# Minibinder mutations against a DUF4258 domain-containing protein

The target was a DUF4258 domain-containing protein from Thermodesulfobacteriota.

Target sequence: MDLPYEPKKLETWIQEIRLLVSLEKVSLKKHCILRMRQRRISIDEFKEAMSHAKIVEYYQDDYPLPSALILGFTALGRPLHAVAALDQNSEMLWIITLYEPTIELWDDQFKNRK

Starting binder sequence: QKKKYRYEAFLEEKSKGIANLVIHVYDKNGKFVLRFDLDEGQGEDPLEEVKALLKKYDEFVLDFLLDQQ

Here is the predicted structure of the unmutated complex.
Amino acid sequence: MDLPYEPKKLETWIQEIRLLVSLEKVSLKKHCILRMRQRRISIDEFKEAMSHAKIVEYYQDDYPLPSALILGFTALGRPLHAVAALDQNSEMLWIITLYEPTIELWDDQFKNRK
Amino acid sequence: QKKKYRYEAFLEEKSKGIANLVIHVYDKNGKFVLRFDLDEGQGEDPLEEVKALLKKYDEFVLDFLLDQQ
């Protein structure tokens, strides 16, 4: 059983995520290209959404690094979810997958599963 | 018909003998924007692996970057 994260640790994590986005230290896995093209998500929209992202879920046991589901919105209000991992060795934010959440599976703020 | 983004593709060593094809994206002013890690390289012949991977992904990546205009 994994213990829940302390709120201050999660706040530090999301601040570092936002910092890495602002520094262009972002690496997207190839599946993200497919998603962005299929959903017509531009690089500008992606960066805007991730710049103000919040953590929705934390995946402490993910391989090879812990990851988090983060939520951001584009300037026009489009919700984006991304699974992100912090690579402290290279000071890089990894985006493992990216998608647009739906209200069929998520609440109206896209923070809680239905 | 002015491109908003340019890219460079290369193999990046992940471990000894293993490399990934990586795309670095730059804006029209030459400023780095972000990177994609395309995950696949064979590692034995970097030049031939880059050519093979670029042929496999070039149209897909180029189409994506052109759609960013």

All structures and binding effects here are model predictions, and experiments might show something different.

## D58K and F60E

With D58K and F60E introduced, the binder's predicted affinity rose above that of the starting design. Both positions lay on the binder's helix. F60 had rested against the target's I33, L34 and R37, whereas glutamate kept only the L34 contact, and position 58 made no lasting contact before or after. Reduced packing did not explain the gain, but this variant became the reference.

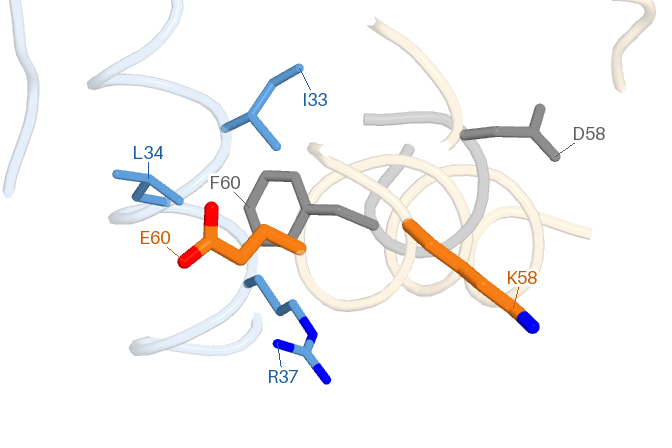
F60E and D58K near target I33, L34 and R37, with old side chains in gray, new ones in orange and target residues in blue. These views use one predicted model apiece and draw its polar contacts as dashes; a bond that most other predictions lack is treated as absent in the text.

## K4Y and F36I

On this prediction, K4Y with F36I weakened binding, so neither was kept. The binder's loop residue K4 lost its salt bridge to target D44, although neighboring K3 picked one up. On the binder's third strand, F36 had spanned target L28, I33 and I43, while the smaller isoleucine reached only I33. Poorer coverage of this hydrophobic patch may have contributed.

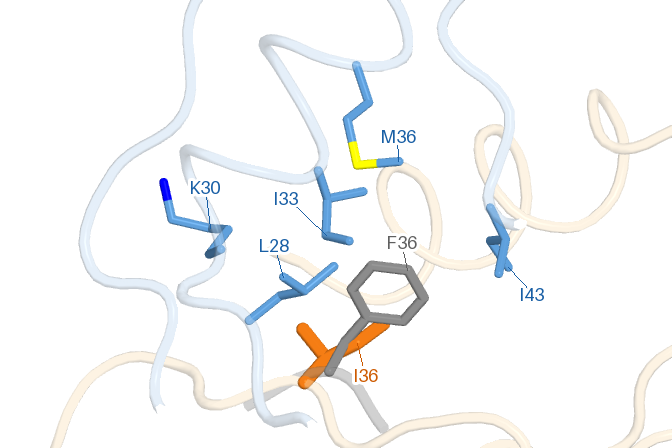
F36I with target L28, K30, I33, M36 and I43.

## F36L, L38D and D39E

Per the model, binding after F36L, L38D and D39E fell far below the reference, which stayed in place. No reliable complex emerged. All three mutations lay on the third strand, where L38 had leaned on target K30 and I33 and D39 had paired with K30. Putting a carboxylate beside the nonpolar I33 while shrinking F36 could have been costly, but the effects were inseparable.

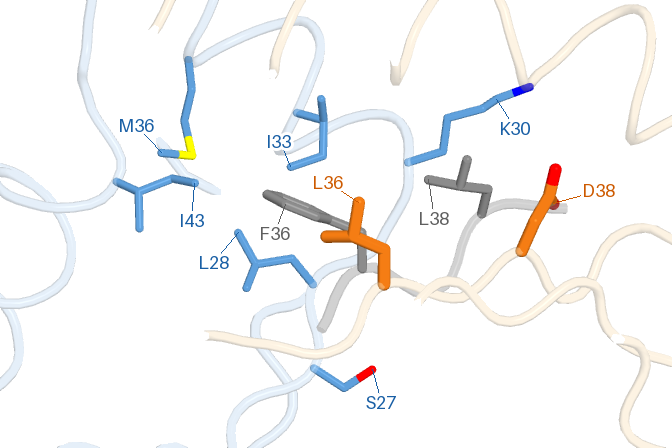
F36L and L38D with target S27, L28, K30, I33, M36 and I43.

## K31H and F32K

For the K31H and F32K variant, expected binding was weaker than the reference's, and it was dropped. Both binder loop residues had engaged target E24, K31 through a salt bridge and F32 through packing. Histidine, shorter and mostly neutral, lost the bridge, and the new lysine only grazed E24. Moving the positive charge along by one residue apparently did not replace the original arrangement.

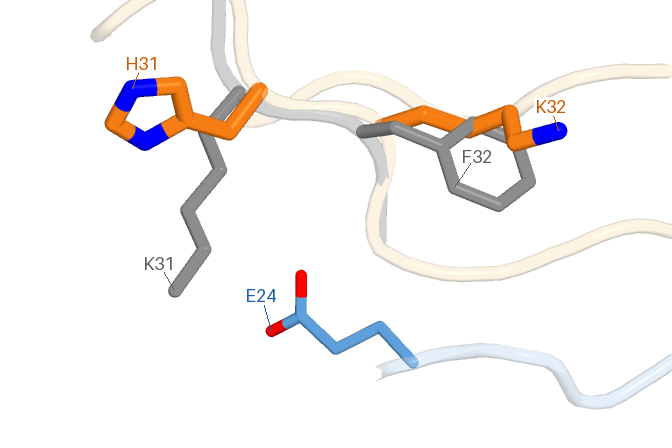
F32K and K31H with target E24.

## N20R, L34R and D39E

Following N20R, L34R and D39E, the binder was predicted to bind far less tightly, and the reference was retained. The model could not place this variant with confidence. The binder's L34, on the third strand, had sat among target V26, L28, I43 and F46, where burying a charge would be expensive. That made L34R the likeliest cause, since binder N20 had only brushed target K29 and D39E preserved the charge facing K30.

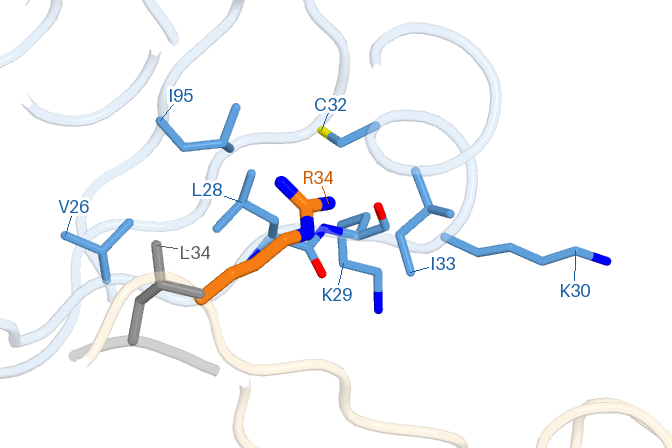
L34R laid onto the earlier design's pose, with target V26, L28, K29, K30, C32, I33 and I95.

## V33R, E60Y and V61L

Introducing V33R, E60Y and V61L decreased the predicted affinity, and none was carried forward. Binder V33 had packed against target K47. Arginine formed a salt bridge with target D44 and a backbone hydrogen bond to K47, but also brought its charge close to that lysine. On the helix, Y60 regained target I33 and R37, while L61 largely lost valine's contact with I33. Repulsion and poorer fit may have outweighed the new interactions.

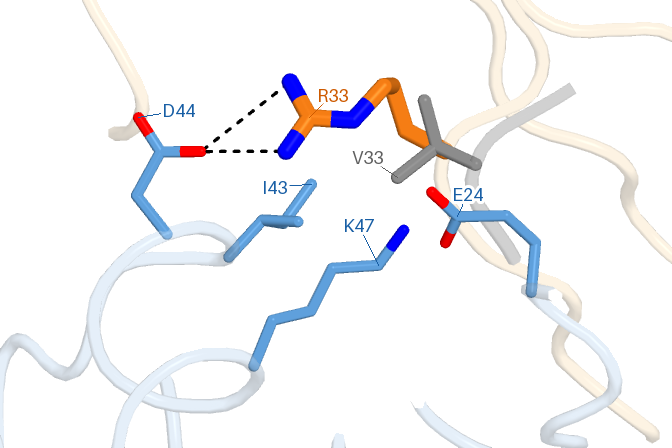
V33R with target E24, I43, D44 and K47.

## F32L and D39E

With F32L and D39E introduced, modelled affinity fell, leaving the reference unchanged. Leucine scarcely reached target E24, against which the binder's phenylalanine had packed. E39 kept the salt bridge to target K30 and added packing there, so the missing ring seemed the more plausible cost. The complex still formed, suggesting that D39E alone had not caused the earlier collapses.

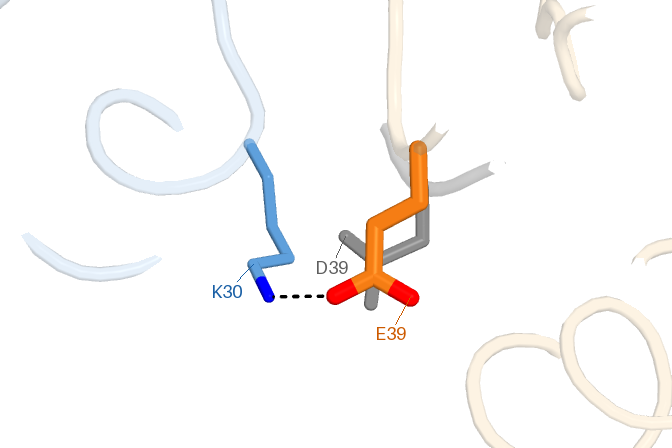
D39E with target K30.

## V25G and D63V

On this prediction, V25G with D63V made binding much weaker, with no dependable pose, and both were discarded. D63V removed a salt bridge from the binder's helix to target R37. V25, on the second strand, had hardly met target I43, but glycine is a poor strand former, so damage to the binder's own fold was also possible.

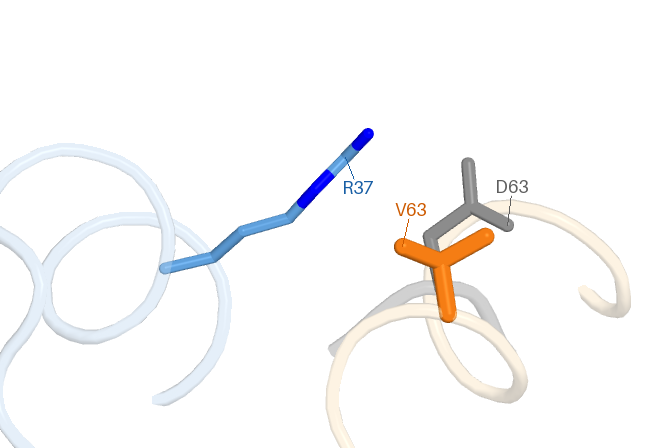
D63V with target R37.

## R35N, Y57K and V61A

Per the model, binding after R35N, Y57K and V61A dropped steeply, so the reference stood. The docking became uncertain. Binder R35 had paired its backbone with target V26 and L28 and lain against S27, and asparagine is less suited to a strand. On the helix, Y57 had hydrogen-bonded to and packed against target K30, so lysine there risked repulsion, while alanine shortened V61's reach toward target I33. Any of these could have mattered.

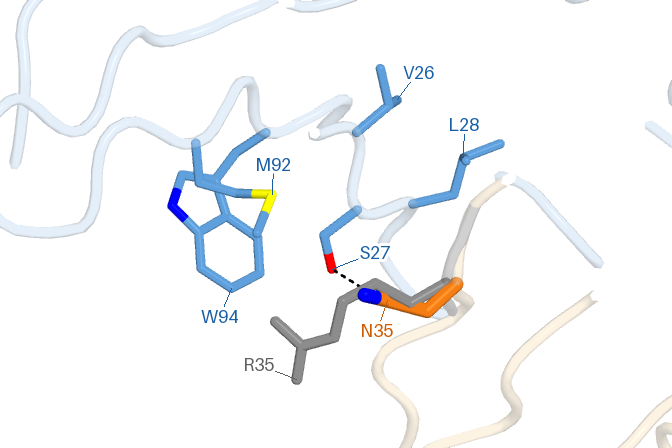
R35N with target V26, S27, L28, M92 and W94.

## F36M, E60F and D67Q

For the F36M, E60F and D67Q variant, expected binding was stronger, and it became the reference. The restored F60 covered target K30, I33 and L34. Near the helix end, where D67 had made no stable contact, glutamine hydrogen-bonded to the backbone of target R37 and lay against R37 and R40. The binder's M36 touched only I33, as isoleucine had, so full coverage of that patch was evidently dispensable here. The helix contacts plausibly drove the gain, though no mutation was tested alone.

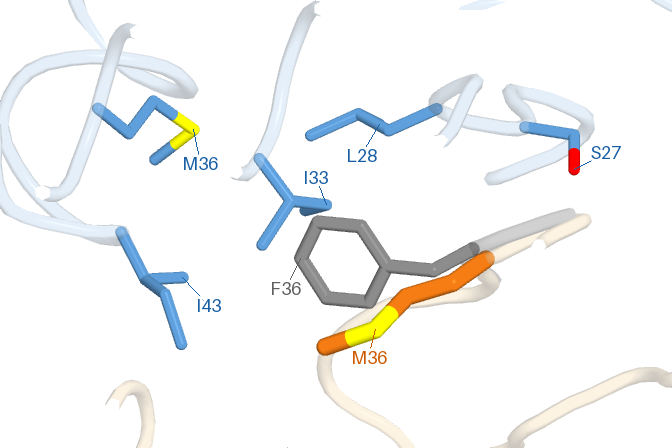
F36M with target S27, L28, I33, M36 and I43.

## K3P and G41A

Following K3P and G41A, the binder was predicted to bind more tightly, and both entered the reference. Neither position held a contact with the target before or after, and binder R35 lost a hydrogen bond to target S27, so the contacts offered no explanation. Proline in the N-terminal loop and alanine in the third strand may have stiffened the binder.

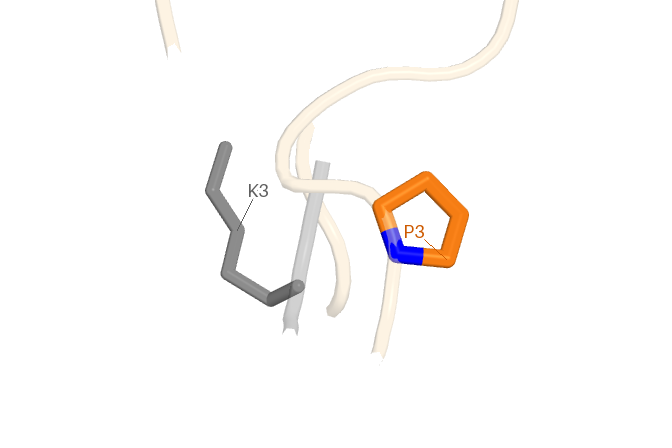
K3P, with no target residue close enough to be drawn.

## L34M and Y57L

Introducing L34M and Y57L greatly decreased the predicted affinity, and the pair was rejected. Methionine at binder position 34 kept target L28 and I43 but lost F46, while L57 gave up tyrosine's packing on target K30. Both remained hydrophobic, so shape and reach probably mattered. New polar contacts elsewhere, including binder K4 with target D44, did not compensate.

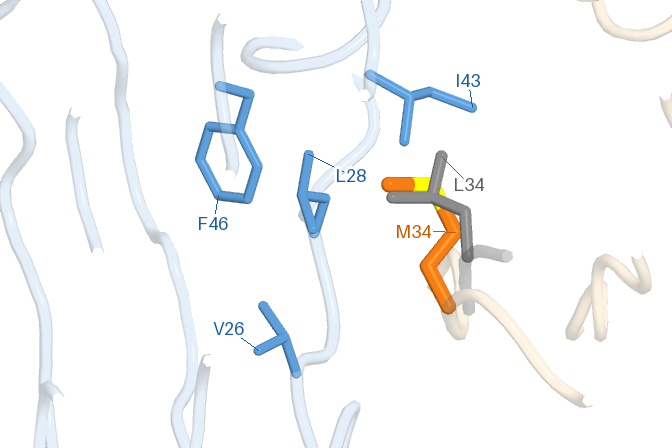
L34M with target V26, L28, I43 and F46.

## R35I and F60P

With R35I and F60P introduced, predicted affinity fell sharply, and the reference was kept. The binder's I35 paired its backbone with target V26 and L28 but lost the side-chain contact with M92. P60 abandoned target K30, I33 and L34 and only skimmed R37. Since glutamate had been tolerated at position 60, distortion of the helix by proline seemed a better explanation than loss of the ring alone.

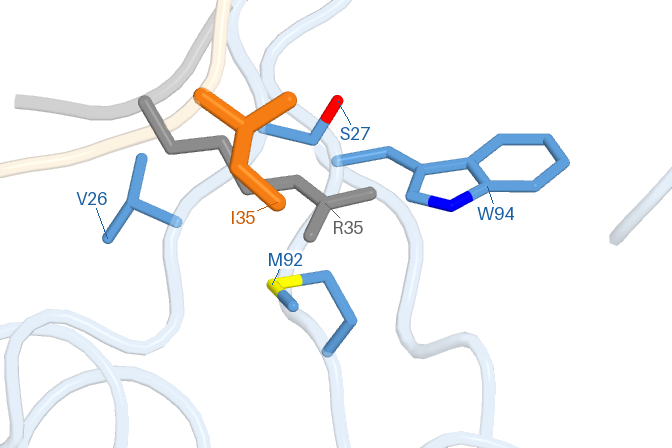
R35I with target V26, S27, M92 and W94.

## R35Y and Q68A

On this prediction, R35Y with Q68A weakened binding, so the variant was set aside. Tyrosine preserved the strand pairing and packed against target V26, S27 and M92. At the helix end, A68 still bonded to target I43 through its backbone but lost glutamine's side-chain hydrogen bond and its contact with S42. Binder V33 and L34 also slipped off I43, suggesting a looser grip around that residue.

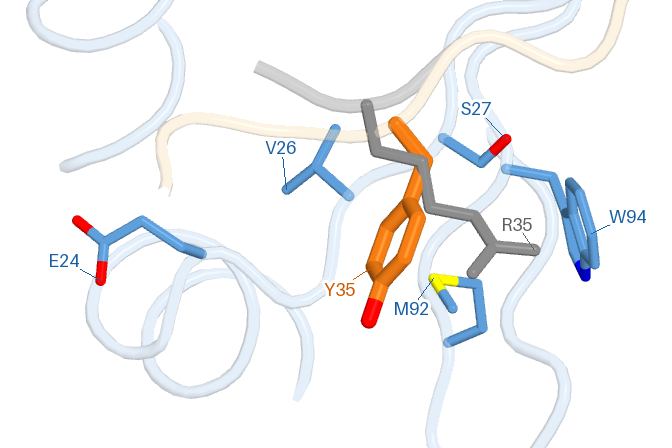
R35Y with target E24, V26, S27, M92 and W94.

## L34Y and Y57F

Per the model, binding after L34Y and Y57F moved far downward, and neither was adopted. No convincing bound arrangement was found. A bulky, hydroxyl-bearing tyrosine may not have fitted where binder L34 met target L28, I43 and F46. Y57F looked milder, retaining the ring that had lain against target K30, but its contribution could not be excluded.

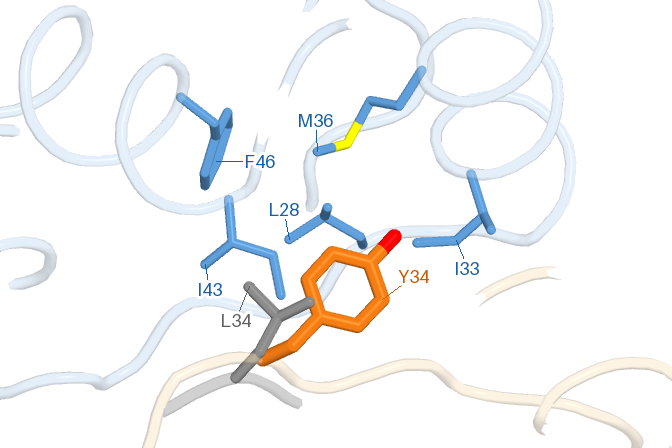
L34Y laid onto the earlier design's pose, with target L28, I33, M36, I43 and F46.

## A52K and L62R

For the A52K and L62R variant, expected binding was on par with the reference's, and it was not carried forward. Neither helix position engaged the target before or after, which probably explained why the added charges were tolerated. Binder K14 came near the like-charged target K29 without an evident penalty.

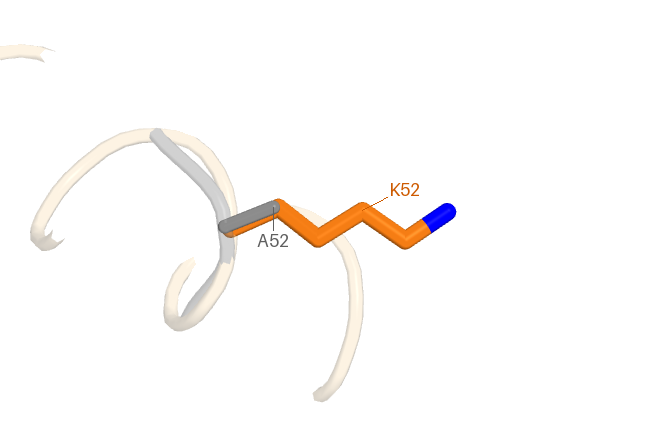
A52K, with no target residue close enough to be drawn.

## L34I, D37Y and Q67E

Following L34I, D37Y and Q67E, the binder was predicted to bind less tightly, and the reference remained. Its I34 traded target I43 for V26. Y37 kept the strand pairing and packed on target K29 and W94, but lost aspartate's hydrogen bonds to S27. E67 formed a salt bridge with target R37 in place of glutamine's packing and backbone hydrogen bond. The new contacts apparently did not repay those lost.

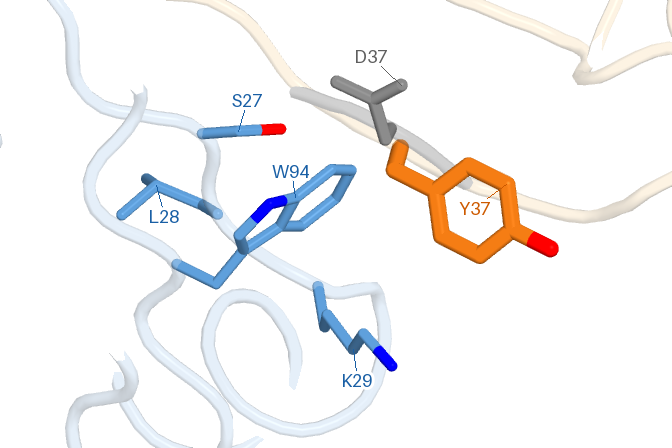
D37Y with target S27, L28, K29 and W94.

## The final design and what the target favored

The best design carried K3P, F36M, G41A, D58K and D67Q, with F60 restored. It was predicted to bind far better than the starting design, through a confidently modelled interface.

Final binder sequence: QKPKYRYEAFLEEKSKGIANLVIHVYDKNGKFVLRMDLDEAQGEDPLEEVKALLKKYKEFVLDFLLQQQ

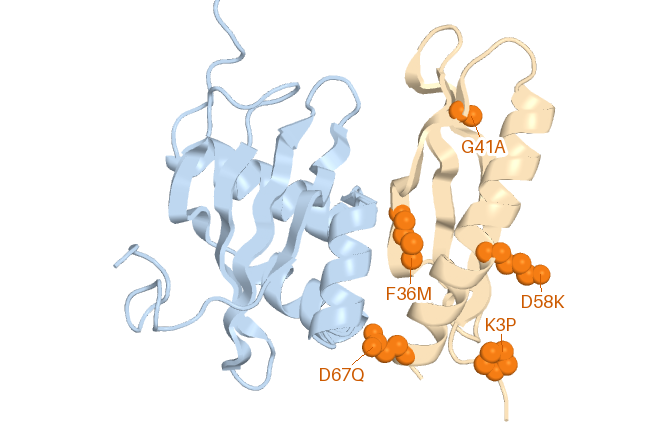
The final complex, with the target in pale blue, the binder in pale orange and side chains that differ from the start as orange spheres.

The predictions favored a binder strand paired with the target's backbone at L28. Along that strand, they favored leucine at 34 against target L28, I43 and F46, arginine at 35 over S27 and M92, and aspartate at 37 bonding to S27. Nonpolar V33, M36 and L38 met target I43, I33 and K30, respectively, and the ring of binder F32 lay against E24.

On the helix, the favored design placed Y57 against target K30 and the aromatic F60 and F64 around target I33, although position 60 also tolerated glutamate. Glutamines at 67 and 68 supplied hydrogen bonds to the target backbone at R37 and I43.

Every variant that replaced binder L34, R35 or Y57 fared worse, though always alongside other mutations. The predictions thus argued for preserving those residues, and against charge or bulk at 34, proline within the helix, glycine in the second strand, and giving up close packing merely to gain a salt bridge.